# Substitutions in a minibinder against an AsnC family regulator

The target was an AsnC family transcriptional regulator from Alphaproteobacteria.

Target sequence: METQTLSEPDRALLRQIQRDCTLPVKDLAEAVGMSPSTAWRRMQDFERQGLIRARVALLDAQALGLDVTMQVSVNIRSQTEEGRAAFERFVRVEDAVQRCLAVTGEQDYILLVRMRDVAAFERFLMERLLAHPSVASAHSQLVLREVKSGPALPV

Starting binder sequence: GYRAVASALFALLAAAAKRRDELTSGTSASMHIEKDEKVGKRRKDKAVLRIPGLIVRVIHDANVENEAEDIITIEIEPNNN

Predicted starting complex, target first:
Amino acid sequence: METQTLSEPDRALLRQIQRDCTLPVKDLAEAVGMSPSTAWRRMQDFERQGLIRARVALLDAQALGLDVTMQVSVNIRSQTEEGRAAFERFVRVEDAVQRCLAVTGEQDYILLVRMRDVAAFERFLMERLLAHPSVASAHSQLVLREVKSGPALPV
Amino acid sequence: GYRAVASALFALLAAAAKRRDELTSGTSASMHIEKDEKVGKRRKDKAVLRIPGLIVRVIHDANVENEAEDIITIEIEPNNN
Repeated sequence: METQTLSEPDRALLRQIQRDCTLPVKDLAEAVGMSPSTAWRRMQDFERQGLIRARVALLDAQALGLDVTMQVSVNIRSQTEEGRAAFERFVRVEDAVQRCLAVTGEQDYILLVRMRDVAAFERFLMERLLAHPSVASAHSQLVLREVKSGPALPV
Repeated sequence: GYRAVASALFALLAAAAKRRDELTSGTSASMHIEKDEKVGKRRKDKAVLRIPGLIVRVIHDANVENEAEDIITIEIEPNNN
């Protein structure tokens, strides 16, 4: 296994595309001091290697009417592999769950849940999440503001 | 029954959520629900709502085979946070 080696121009290119991936390659190349042919080749390499995982649009939750965001800490009843796998399969198909992290500490999972209102959250929590046989408890906190929530990684 | 009590707790949470701009990070707006292990035919579930000014604790002592034998205990106390 080889660690991927990135030059400073490579890193500058990656930082730029994380801000706006719609810029033409010529403009990206100029911004970071590469020839257009070199920039194009590096971009192809990044995609082939899987460093660029996807190109997607980010939507505004409030514009979609998703006015309630809850952070939900979940404890599961069983620490068996089957119990964890069952819960994770459940979460993967729940569109309202935008993020699910398996974490260390007193809680097993942290979920970020998007709903139109608290009534919708109540139905999800009581009829779906807590109804799941693996789930022992859920601690839900109202999110006041998302002070920082972008997908950008430090390069 | 218990579902009606739970819905009342969520209605209170909804009222707090409508005042979201008045809340700070130190302010309570949470719902904790815990499903206890069954002992025989009984299970005690707990719910704790925390919002500004109010803490409501609910214990649902359920007969899993006969809902008519459910016991619901509600405790209400002030919340200074």

All structures and binding outcomes below were predicted by computer rather than measured.

## E37->D

Next to the starting design, which was the initial baseline, the E37->D mutant was predicted to bind about equally well. Binder loop residue E37 only grazed target R77, whereas the shorter aspartate formed a salt bridge with it. The charge pair may have gained little over interacting with water. The baseline was unchanged.

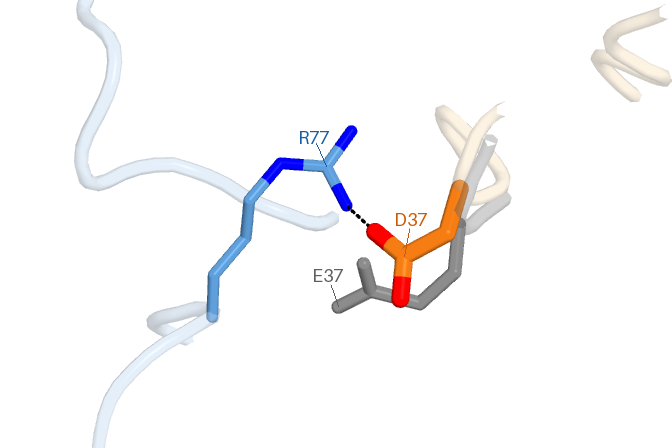
E37->D beside target R77, with the old side chain in gray, the new one in orange and the target in blue. Throughout, dashed lines are the polar contacts of just the one model drawn; a bond that most other predictions lack is treated as absent in the text.

## A29->W

The A29->W mutant was classed as reducing predicted affinity. Binder loop residue A29 rested against target L142 and shared a backbone hydrogen bond with it. Tryptophan kept both interactions and reached target M70, but binder S7 lost its hydrogen bond to target E122. Accommodating the bulky ring may have shifted the binder's first helix. Alanine was retained.

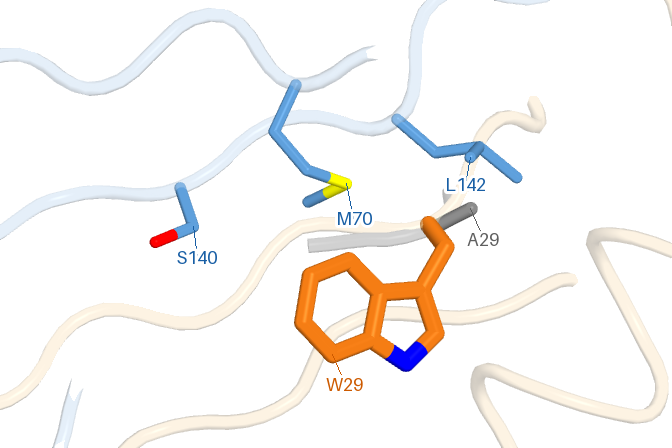
A29->W with target M70, S140 and L142.

## A6->M

Grafting A6->M onto the baseline improved its modelled grip on the target. In the binder's first helix, A6 had only marginal contact with target E122. The longer, flexible methionine lay against target M126, probably extending the hydrophobic surface buried by the helix. This mutant became the baseline.

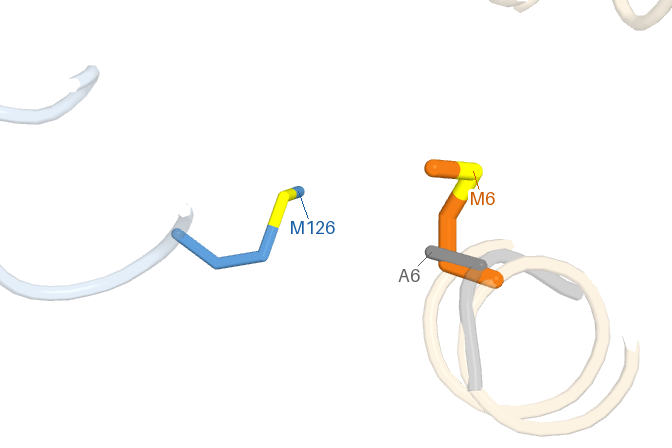
A6->M with target M126.

## F10->I + E34->D

Compared with the baseline, F10->I + E34->D was predicted to bind far worse. Binder helix residue F10 nestled among target V118, F121, E122, L125 and M126, and isoleucine no longer reached L125 or M126. In the binder's first strand, E34 had rested on target S137, while aspartate only skimmed A136 and S137.

Binder L13 and A14 also left target V118, and binder R20 lost its hydrogen bond to target D67. Binder Y2 and R3 newly met target M126, with R3 forming a salt bridge to target E122. This suggested that the helix had shifted around the smaller side chain, although neither substitution was tested alone. Both were discarded.

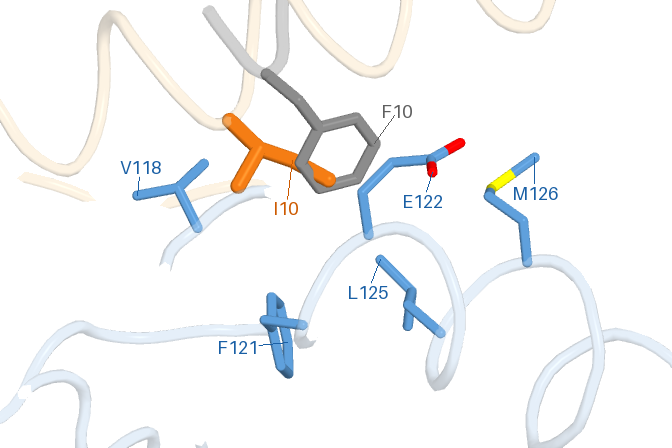
F10->I with target V118, F121, E122, L125 and M126.

## R20->V

The R20->V mutant was classed as greatly reducing predicted affinity. Binder helix residue R20 donated a hydrogen bond to the backbone of target D67. Valine, short and nonpolar, could not, and merely brushed target L144. Binder F10, L13 and L23 lost contact with target M126, V118 and L144, respectively, while binder Y2 and R3 engaged the target as in the preceding mutant. R20 appeared to tether its end of the helix, and it was retained.

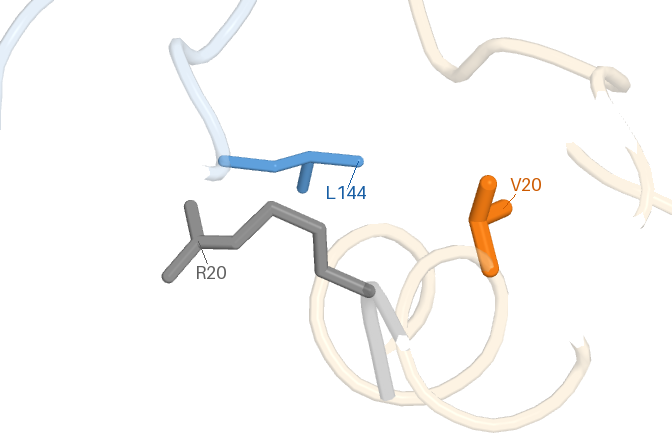
R20->V near target L144, with the old binder superimposed on the new pose.

## M31->I + D36->G

Adding M31->I + D36->G to the baseline strengthened its predicted hold. Binder strand position 31 kept its backbone hydrogen bond with target S140. In the following loop, D36 had scarcely reached target R77, whereas glycine hydrogen-bonded to it through the backbone. Isoleucine favors strands and glycine lets loops bend more freely, so either could have contributed. Both were carried forward.

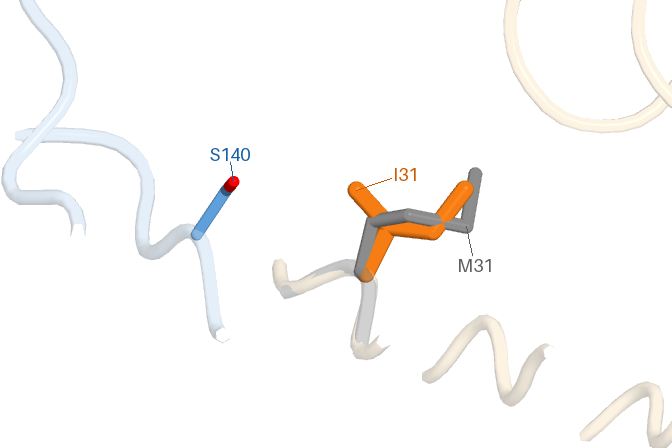
M31->I with target S140.

## L13->Q + S30->T

Relative to the new baseline, L13->Q + S30->T was predicted to bind far worse. Binder helix residue L13 had covered target V118, and binder strand residue S30 had lain against target Q141. The mutant could not be placed reliably, so its contacts were unknown. A polar amide facing a hydrophobic patch was a plausible cause, but an effect of the threonine could not be excluded. Neither was kept.

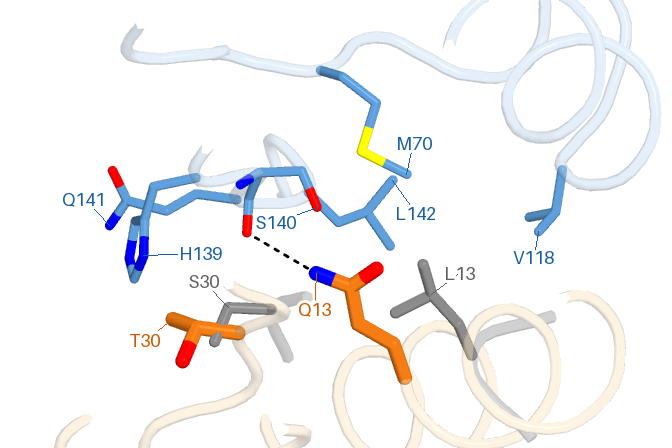
L13->Q + S30->T with target M70, V118, H139, S140, Q141 and L142.

## I33->E

The prediction for I33->E fell in the affinity-reducing class. Binder strand residue I33 contacted target M126 and L130 and paired with the backbone of target A138. Glutamate preserved the pairing and the L130 contact but lost M126. Binder R3 gained contact with target M126 and a salt bridge to target E122, yet these apparently did not offset placing a charge among nonpolar side chains. Isoleucine stayed.

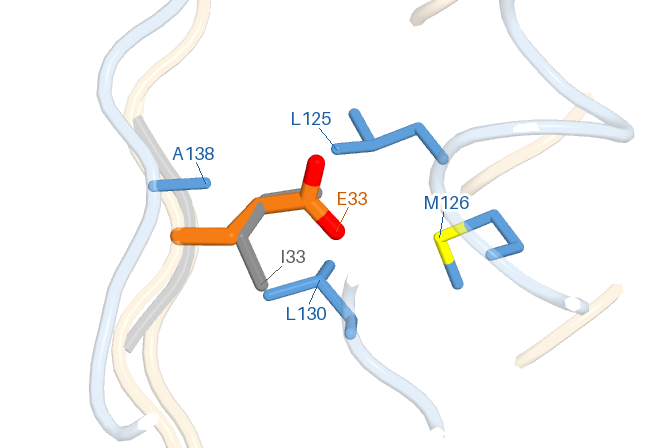
I33->E with target L125, M126, L130 and A138.

## H32->Y + N80->D

Introducing H32->Y + N80->D left the baseline's modelled grip essentially unchanged. Binder strand residue H32 lay against target H139 and hydrogen-bonded to it. Tyrosine gave up the bond but covered both S137 and H139 of the target, possibly an even trade. Binder loop position 80 had no persistent target contact with either side chain. The pair was not adopted.

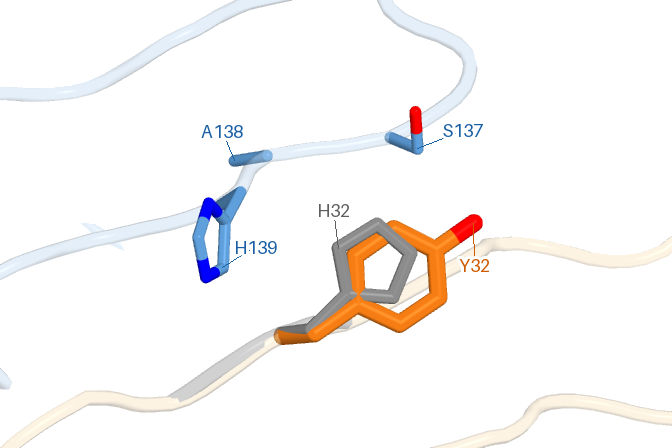
H32->Y with target S137, A138 and H139.

## R20->K

Next to the baseline, the R20->K mutant was expected to bind about as well. Lysine lost the arginine's contact with target L144 but kept the hydrogen bond to the backbone of target D67. Taken with the valine result, this suggested that a long, positively charged donor mattered more than arginine itself. The baseline kept R20.

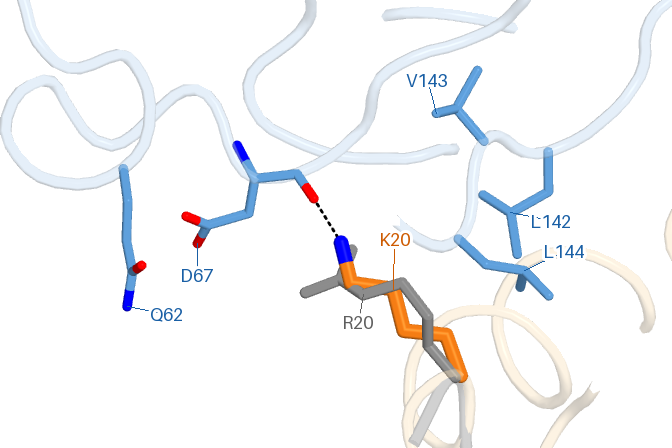
R20->K with target Q62, D67, L142, V143 and L144.

## I31->P

The I31->P mutant was classed as sharply lowering predicted affinity. Binder I31 had paired with the backbone of target S140, and no dependable bound arrangement emerged with proline. Proline lacks a backbone amide hydrogen and fits poorly within strands, so it probably disrupted the pairing between the chains. It was discarded.

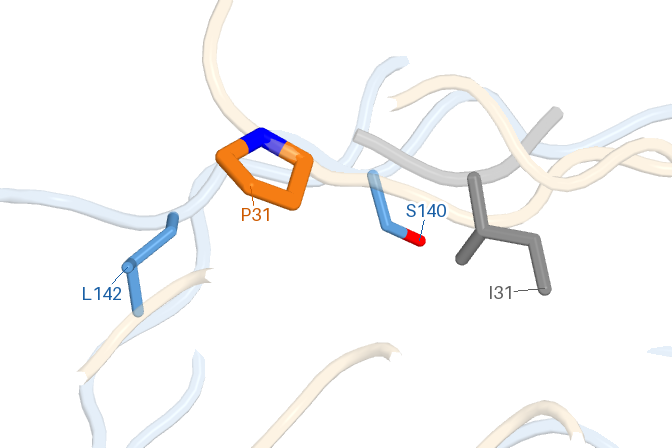
I31->P with target S140 and L142, the mutant superimposed on the earlier design's pose.

## H32->Y

Grafting H32->Y alone onto the baseline made little difference to its predicted hold. Tyrosine again exchanged the hydrogen bond to target H139 for contact spanning S137 and H139. Binder G36 also lost its backbone hydrogen bond to target R77, suggesting that this bond was not essential. Histidine was retained.

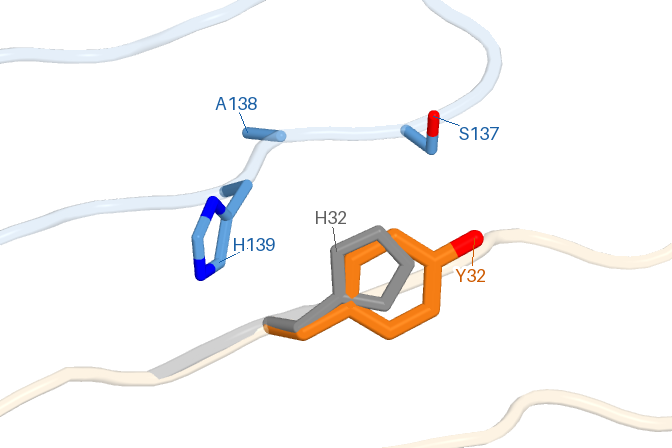
The single substitution H32->Y with target S137, A138 and H139.

## E34->F

Compared with the baseline, E34->F was predicted to bind about equally well. Phenylalanine rested on target S137 just as glutamate had, while binder H32 lost its hydrogen bond to target H139. This strand position seemed neither to need a negative charge nor to profit from a large nonpolar ring. The baseline stood.

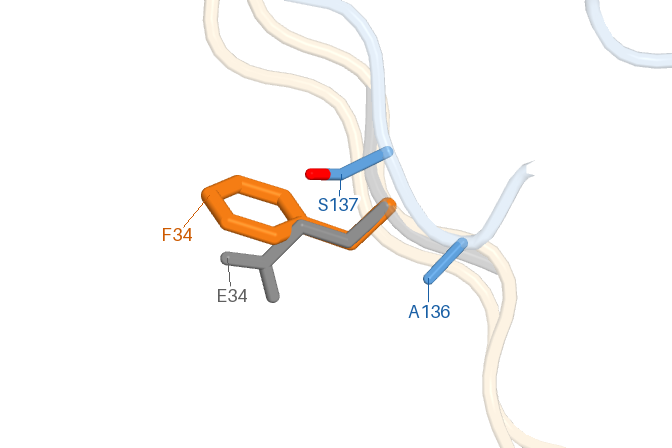
E34->F with target A136 and S137.

## F10->Y + E37->F

The F10->Y + E37->F mutant was classed as reducing computed affinity. Tyrosine in the binder helix still met target E122, L125 and M126 but lost V118 and F121, while phenylalanine in the loop settled against target R77. The added hydroxyl may have kept the ring from seating fully in its largely nonpolar site, although the two substitutions were not separated. Neither was carried forward.

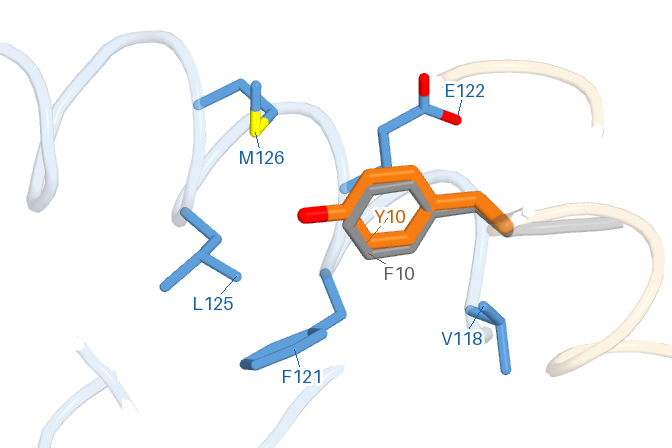
F10->Y with target V118, F121, E122, L125 and M126.

## S25->P

Placing S25->P in the baseline tightened its modelled grip. Serine and proline at this binder loop position both made only glancing contact with target L144, so the contacts did not explain the gain. Proline may have stiffened the link between helix and strand in a favorable shape. This mutant became the baseline.

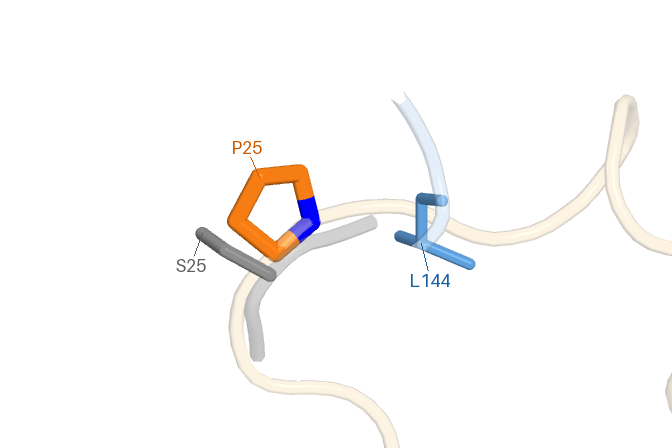
S25->P with target L144.

## A14->V

Against that baseline, A14->V was predicted to bind less well. Both side chains at this binder helix position touched target V118. With valine, however, binder F10 lost target V118 and F121, and binder S7 lost its hydrogen bond to target E122, although binder R20 gained contact with target L142. The branched side chain probably wedged the helix away from the target. Alanine was retained.

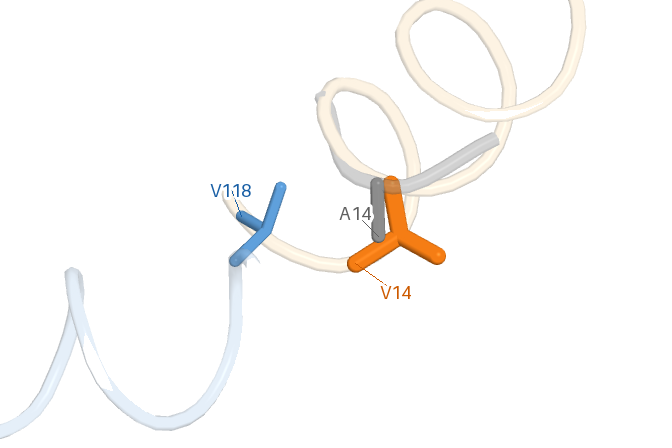
A14->V with target V118.

## A6->M + S25->P + M31->I + D36->G

The best design carried these four substitutions. It was predicted to bind far better than the starting design, and its interface was modelled with confidence.

Final binder sequence: GYRAVMSALFALLAAAAKRRDELTPGTSASIHIEKGEKVGKRRKDKAVLRIPGLIVRVIHDANVENEAEDIITIEIEPNNN

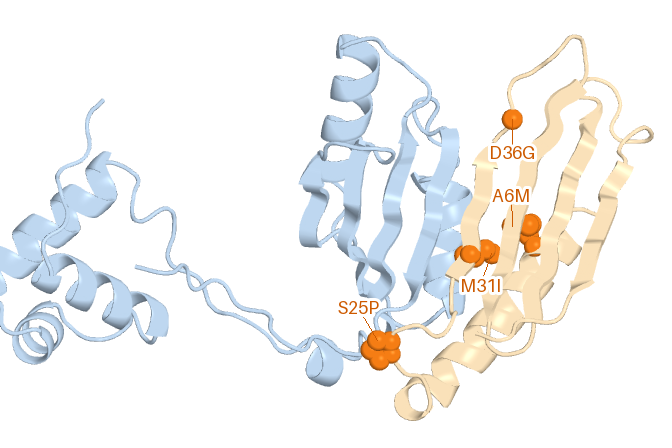
The whole final complex, with the target in pale blue, the binder in pale orange and the side chains that differ from the start as orange spheres.

The predictions favored a binder that laid a helix over the target's hydrophobic patch from V118 to M126 and paired a strand with target A136 to L142. On the binder helix, they favored methionine at 6, phenylalanine at 10, a small residue at 14, arginine or lysine at 20 and probably a nonpolar residue at 13. The evidence for positions 10 and 13 came only from double mutants.

Along the binder strand and its flanks, backbone hydrogen bonds from positions 29, 31, 33 and 35 carried the pairing, with a small side chain preferred at 29 and a hydrophobic one at 33. Proline at loop position 25 was favored, as was isoleucine at 31 combined with glycine at 36. Positions 32, 34 and 37 tolerated the single substitutions tried without benefit.

The predictions argued against proline within the binder strand, a negative charge at 33, extra bulk at 14 or 29, a short nonpolar residue at 20 and, less certainly, added polar groups at 10 or 13.